Interviewer: The target is a DUF721 domain-containing protein from Gammaproteobacteria.

Its sequence: MAVEFNRVKEGEFLRLLKTRAINKVIANQSTERNKFHVIAIIANTQTAFTVRHGRVDELRTWRLDQLAALLNKHGVTRFDVQMRGYSDSKK

The starting nanobody: ELQLVESGGGLVQAGGSLTVSCAASGFTFSNYSMGWSRQAPGKERELVAGIITGGIMNYADTVKGRFTISRDNAKNTLYLQMNSLKPEDTAMYYCARARYIESIFNNKFDYWGQGTQVTVSG

The two are predicted to dock like this:
Amino acid sequence: MAVEFNRVKEGEFLRLLKTRAINKVIANQSTERNKFHVIAIIANTQTAFTVRHGRVDELRTWRLDQLAALLNKHGVTRFDVQMRGYSDSKK
Amino acid sequence: ELQLVESGGGLVQAGGSLTVSCAASGFTFSNYSMGWSRQAPGKERELVAGIITGGIMNYADTVKGRFTISRDNAKNTLYLQMNSLKPEDTAMYYCARARYIESIFNNKFDYWGQGTQVTVSG
Repeated sequence: MAVEFNRVKEGEFLRLLKTRAINKVIANQSTERNKFHVIAIIANTQTAFTVRHGRVDELRTWRLDQLAALLNKHGVTRFDVQMRGYSDSKK
Repeated sequence: ELQLVESGGGLVQAGGSLTVSCAASGFTFSNYSMGWSRQAPGKERELVAGIITGGIMNYADTVKGRFTISRDNAKNTLYLQMNSLKPEDTAMYYCARARYIESIFNNKFDYWGQGTQVTVSG
């Protein structure tokens, strides 16, 4: 379903996670190696939100393990990960 | 070979509507985020709208409520429906491909089309 982005600061994002019914959470791979943007889609709305830095209007990024810990602390137990062919895998 | 070919531009009266299209080839269209940017004479290229692979959209404030980005993954085609057109919407409109979602916010895409001219008179 197509929805519109809203960019918010981290504090507001965390508040929305606790006060709104969330349909889906997505970790989307960023241009930074091993870093991800977070996206939350509010249930029953055409609204998605993601986190921007406070002073610089750029999207905030996290290492995946740090993002998972932050999300779990705020009640999120499932999320999708979208990778963008950053797979110069070394295994 | 990777190609983005825009079409559908033209002359339209203020208050009118127009749809521009972008035919994509040479890559798996459904795996990429896409966007539209525009450049008016003497101005910097600016983001108009973007859509990520999951269908979440971003619009410039100046076009929000008037323009709609959409995609048809079966036809490898990106669309921009423009309604309530104003003379200040006059620009060359460029289709663009993004590997990363940052592009639909910062207007830094990894591949650009040749552009299609939209001219709004009146």

Where does the nanobody sit?

Designer: Against several target strands and neighbouring loops, which it reaches with its own binding loops, CDR1, CDR2 and CDR3. Numbering runs sequentially along each chain, without an antibody scheme. All structures and outcomes here are computed rather than measured.

Interviewer: What does the first step, T53I/G55D, do?

Designer: The predicted effect is negative. In CDR2, Thr53 only grazes the target's Gln82 and Arg84, and Gly55 its Val3. The variant cannot be placed reliably, and those faint contacts don't explain the loss. The start remains the running best.

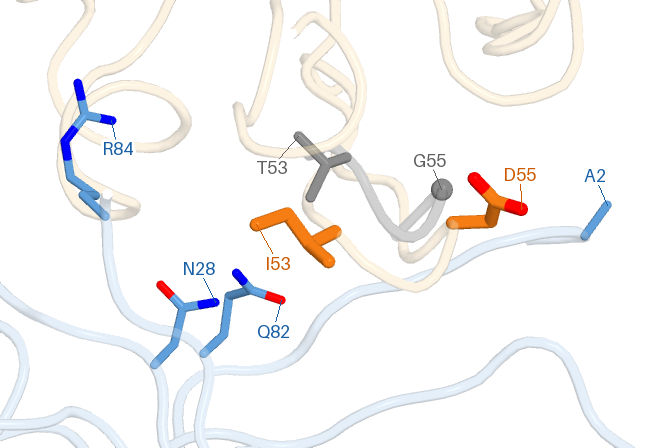
T53I/G55D near target Ala2, Asn28, Gln82 and Arg84, with old side chains gray, new ones orange and target residues blue. In every panel, a dashed line is a polar contact in that particular model; the text follows the consensus of the predictions, so the two can differ.

Interviewer: And I52L/T53V/E102D?

Designer: It is predicted to bind far worse, with an uncertain pose. Binder Ile52 normally rests on target Phe5, while Glu102 in CDR3 hydrogen-bonds to target Thr31 and His37. The shorter aspartate may not reach them, though any of the mutations could contribute.

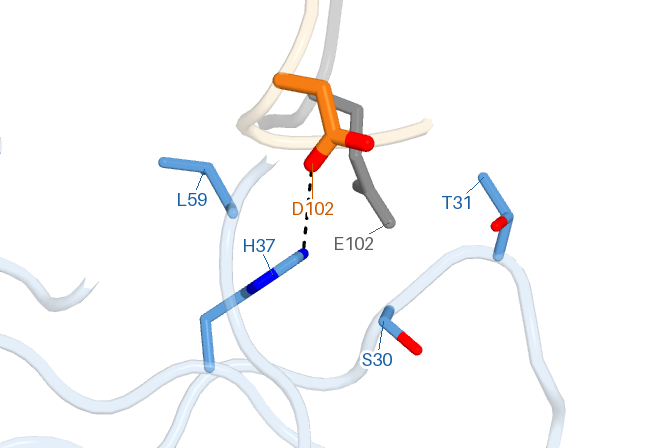
E102D beside target Ser30, Thr31 and His37.

Interviewer: What about G54D/M57A?

Designer: The modelled interaction gets much stronger, making this the running best. In CDR2, Gly54 has no steady partner, whereas Asp54 lies against target Ile26. Ala57 gives up methionine's contact with target Ala2 but keeps the backbone hydrogen bonds to Val3 and Phe5, which need no long side chain. Either mutation could supply the gain.

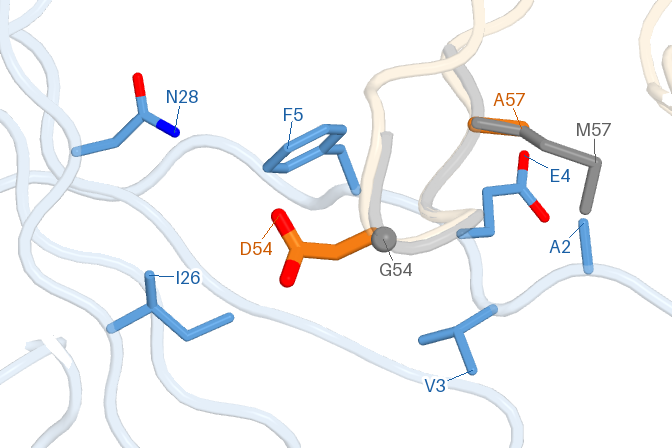
G54D/M57A with target Ala2, Val3, Phe5 and Ile26.

Interviewer: On that background, how does I56L/R99P fare?

Designer: It is predicted to diminish binding sharply. Leu56 keeps isoleucine's hydrophobic partners, target Val3, Phe5, Ile41 and Ala48, but loses Glu4. In CDR3, Pro99 lacks arginine's hydrogen bond to the target's Gly85 backbone. Elsewhere, binder Glu102 loses a bond to target Thr31, so the disturbance seems to spread.

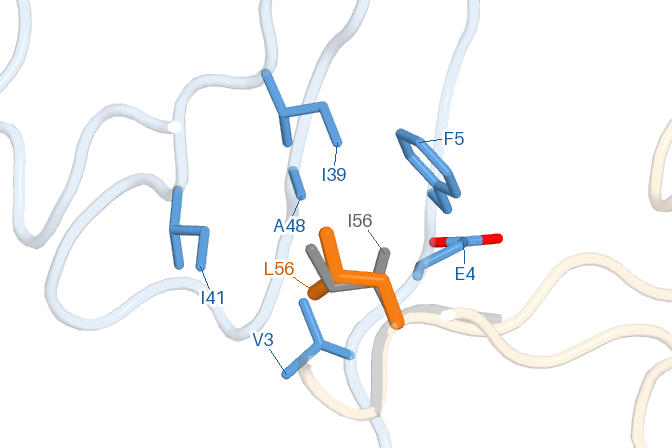
I56L among target Val3, Glu4, Phe5, Ile41 and Ala48.

Interviewer: What happens with Y32P/I101P/F105Y?

Designer: The predicted effect is strongly negative, and no dependable pose emerges. In the running best, CDR3's Ile101 contacts target Asn28, His37 and Leu59, and its Phe105 meets target Phe5, Arg7 and Leu59. Prolines restrict the backbone and might distort CDR1 and CDR3, but the tyrosine could also be responsible.

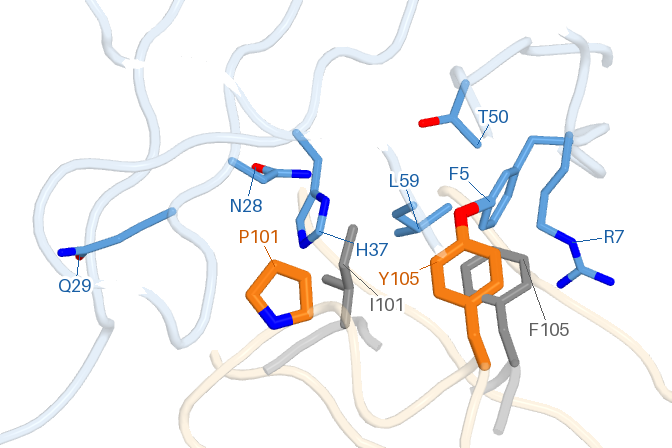
I101P/F105Y with target Phe5, Arg7, Asn28, His37 and Leu59.

Interviewer: And T28S/F105Y?

Designer: This is also predicted to bind far worse, with its placement unresolved. Thr28 in CDR1 merely brushes target Asp88, so suspicion falls on Tyr105, whose added hydroxyl may fit poorly near target Phe5 and Leu59. That mutation is never isolated, however.

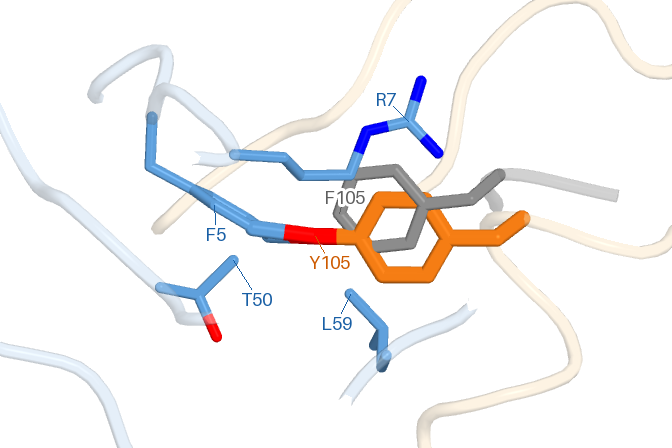
F105Y beside target Phe5, Arg7, Thr50 and Leu59.

Interviewer: What does R99L/I101F do?

Designer: Predicted binding is about the same, so the running best stays. Phe101 keeps isoleucine's partners and adds target Phe5, Ile39 and Thr50. Leu99 bonds to target Gly85 through its backbone but gives up arginine's packing against Arg84, and binder Asp54 leaves target Ile26. Gains and losses may cancel.

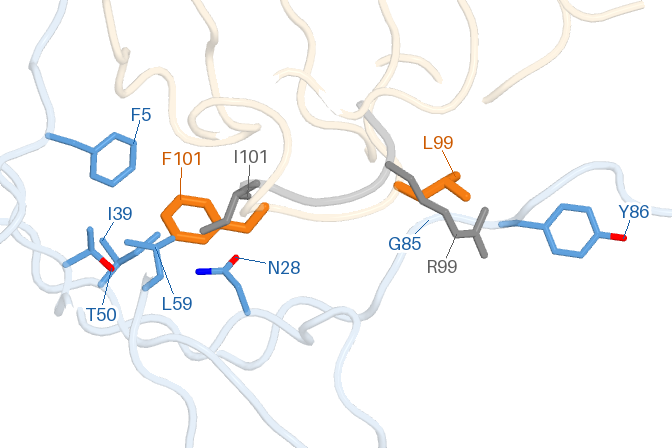
R99L/I101F with target Phe5, Ile39, Thr50 and Gly85.

Interviewer: How about S33D/D54A/I101M?

Designer: This step is predicted to boost binding greatly and becomes the running best. In CDR1, Ser33 has no stable contact, while the negatively charged Asp33 forms a salt bridge with target Arg84. Flexible Met101 keeps isoleucine's contacts and extends to target Phe5, Ile39 and Thr50. Ala54 only skims target Ile26, so the charge pair and broader packing are the likelier contributors.

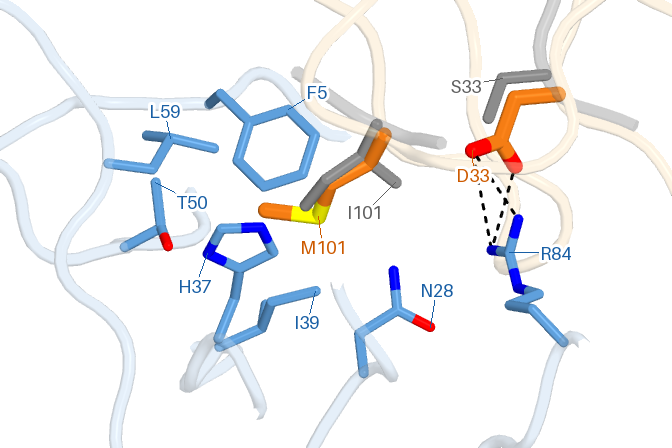
S33D/I101M with target Phe5, Ile39, Thr50 and Arg84.

Interviewer: From there, what about I56V/A57W/M101W?

Designer: The modelled interaction gets much weaker, with no trustworthy pose. Valine may underfill the space Ile56 occupies by target Ile41 and Ala48. Tryptophan could crowd either Met101's niche or the backbone pairing at binder position 57.

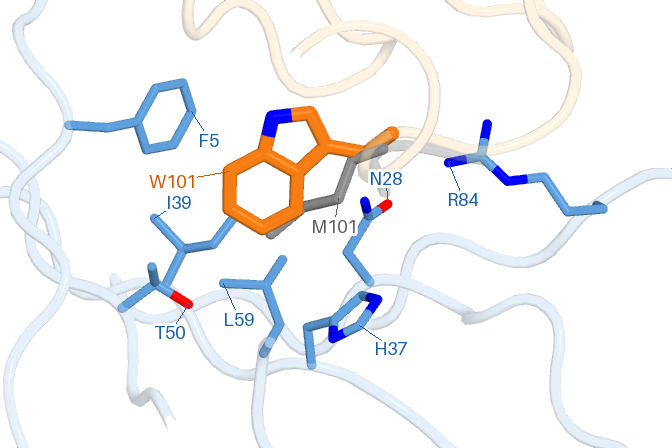
M101W among target Phe5, Asn28, His37, Ile39 and Leu59.

Interviewer: And Y100P/E102D?

Designer: It is predicted to bind far worse. In CDR3, Tyr100 lies against target Ser30, Thr31 and Arg84, whereas proline hardly reaches Thr31. Asp102 trades glutamate's bonds to target Thr31 and His37 for one to the Leu59 backbone. The nanobody shifts, and its Ala57 loses the backbone bond to target Val3, suggesting that this stretch of CDR3 helps position the whole binder.

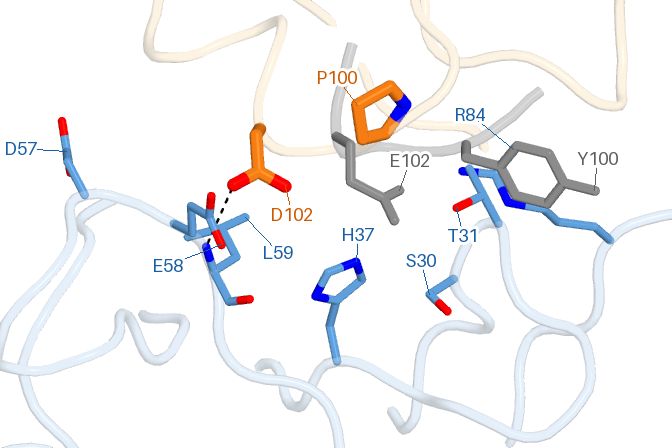
Y100P/E102D with target Ser30, Thr31, His37, Leu59 and Arg84.

Interviewer: What comes of A57R/F105W?

Designer: The predicted effect is roughly neutral, and neither mutation is carried forward. Arg57 preserves the backbone pairing and touches target Ala2. Trp105 retains phenylalanine's partners and adds target Thr50, while binder Met101 loses target Phe5. There appears to be room for both, without net benefit.

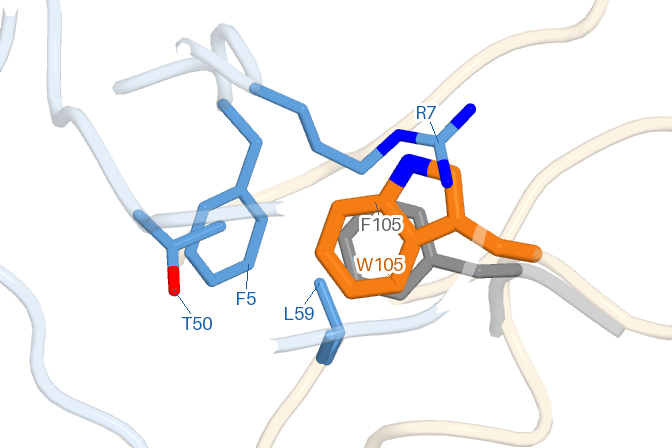
F105W beside target Phe5, Arg7, Thr50 and Leu59.

Interviewer: How does T53Y/I56R/E102N compare?

Designer: It is predicted to diminish binding severely, and the new contacts are uncertain. Arg56 would bring charge into isoleucine's largely hydrophobic site, while the shorter, neutral Asn102 may miss target Thr31 and His37. Tyr53 adds bulk where threonine makes little contact.

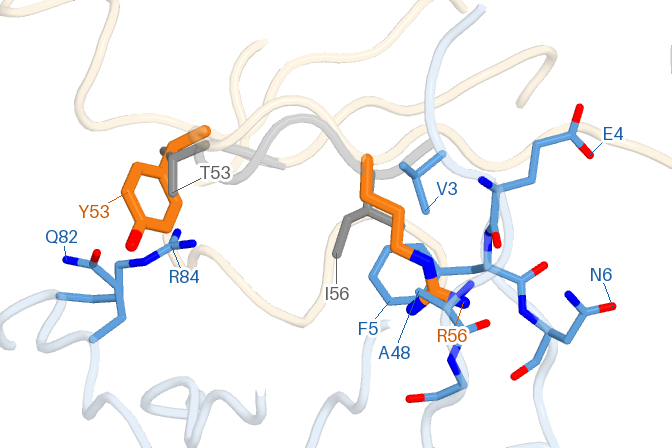
T53Y/I56R laid onto the running best's pose, near target Val3, Phe5, Ala48, Gln82 and Arg84.

Interviewer: What about R99N/M101F?

Designer: The modelled interaction gets much weaker. Phe101 touches the same target residues as methionine. Asn99 keeps its backbone bond to target Arg84, but loses arginine's packing there and its bond to that residue's backbone. That loss may matter, although the earlier Leu99/Phe101 pairing is neutral against a design with Ile101. Phenylalanine may also simply fit less well than methionine.

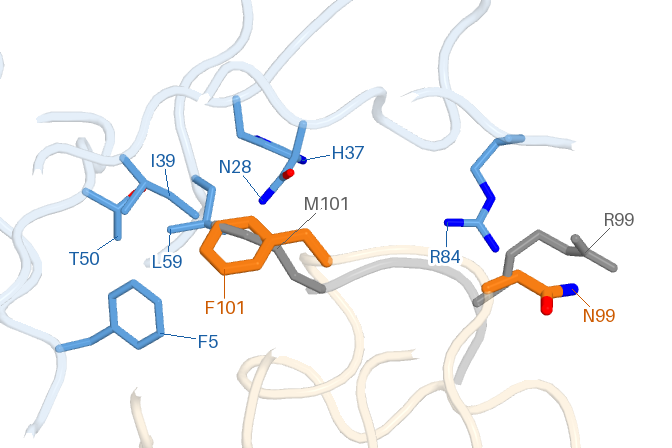
R99N/M101F with target Phe5, His37, Ile39 and Arg84.

Interviewer: And D33N/A57T/M101I?

Designer: The predicted effect is negative. Uncharged Asn33 loses the salt bridge to target Arg84, and Ile101 withdraws from target Phe5, Ile39 and Thr50. Thr57 adds a hydrogen bond to the target's Val3 backbone, apparently too little to compensate.

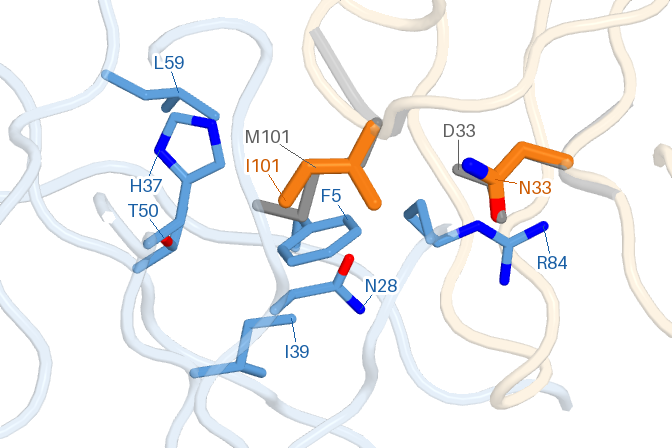
D33N/M101I with target Phe5, Ile39, Thr50 and Arg84.

Interviewer: What does I56M/Y59N/Y100H give?

Designer: A variant predicted to bind far worse. Met56 gains target Ile39 but loses Glu4, which Asn59 in CDR2, unlike tyrosine, also fails to hold. His100 keeps target Thr31 but drops Ser30 and Arg84. The smaller replacements probably cannot cover the surfaces the tyrosines do.

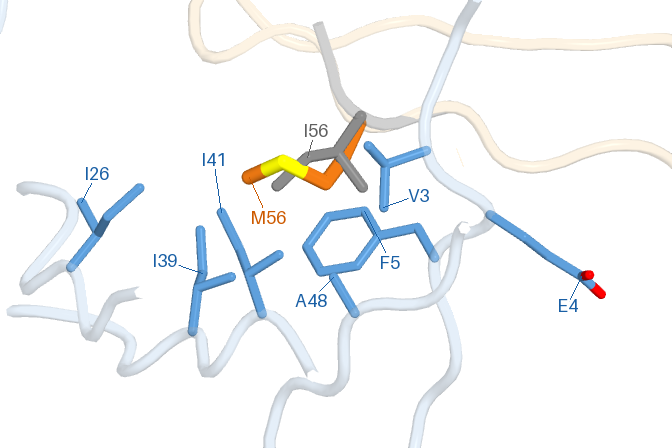
I56M among target Val3, Glu4, Phe5, Ile39 and Ile41.

Interviewer: How about I52L/Y100V/I104T?

Designer: The predicted effect is strongly negative, leaving no reliable pose. Binder Ile52 and Ile104 both lean on target Phe5 in the running best. Reshaping one and making the other polar may loosen that packing, and Val100 lacks tyrosine's broad ring.

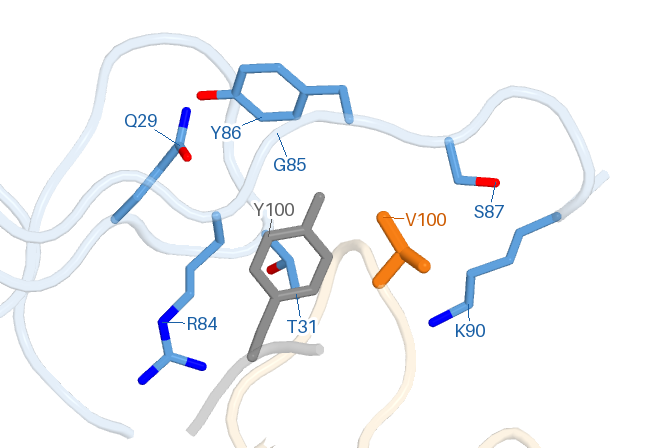
Y100V laid onto the running best's pose, near target Thr31, Arg84 and Gly85.

Interviewer: And I52L/I56L/Y59N?

Designer: The modelled interaction gets far weaker. Leu52 still meets target Phe5, but Leu56 and Asn59 both lose target Glu4. Farther away, binder Arg99 loses packing and a hydrogen bond with target Arg84. Side-chain branching may matter here, though its effect cannot be separated from removing Tyr59.

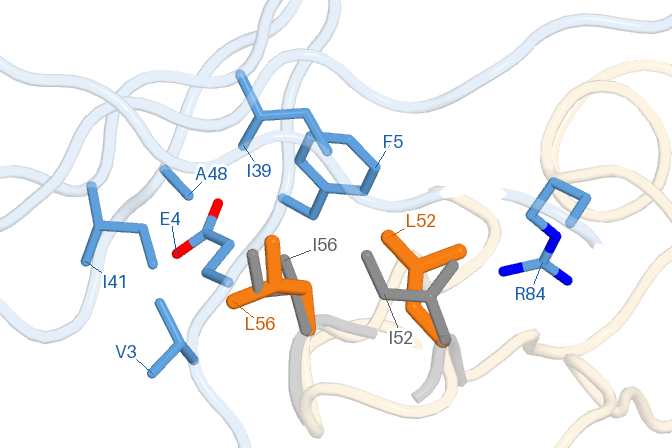
I52L/I56L with target Val3, Glu4, Phe5 and Ile41.

Interviewer: Which design ranks highest overall?

Designer: The one carrying S33D/G54A/M57A/I101M relative to the start. It is predicted to bind far better than the start, with a confidently modelled interface.

Its sequence: ELQLVESGGGLVQAGGSLTVSCAASGFTFSNYDMGWSRQAPGKERELVAGIITAGIANYADTVKGRFTISRDNAKNTLYLQMNSLKPEDTAMYYCARARYMESIFNNKFDYWGQGTQVTVSG

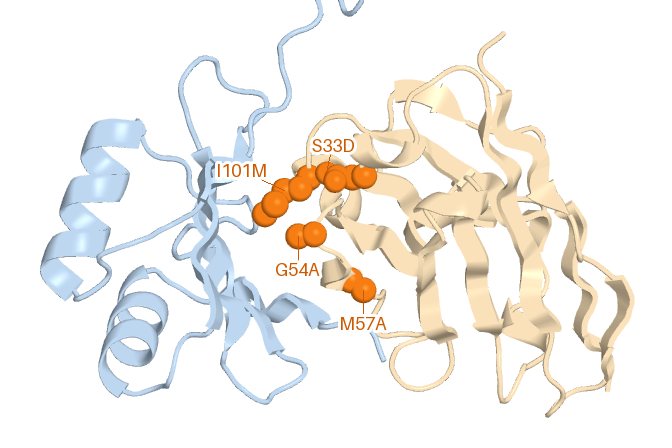
The whole final complex, with the target pale blue, the binder pale orange and side chains that differ from the start as orange spheres.

Interviewer: So what does this target want from a binder?

Designer: The predictions favor hydrophobic packing around target Phe5, supplied by binder Ile52, Ile56, Ile104 and Phe105, with flexible Met101 also reaching target Ile39 and Thr50. They favor Asp33 and Arg99 engaging target Arg84, Glu102 reaching target Thr31 and His37, and broad tyrosine rings at binder positions 59 and 100. Binder position 57 pairs through its backbone with target Val3 and Phe5, so alanine suffices.

They disfavor variants with prolines in CDR3, a shorter side chain at binder position 102, tyrosine at 105, or replacements for Ile52 and Ile56. Extra contact alone does not assure better predicted binding, and because the mutations come in groups, each single-position preference remains an inference.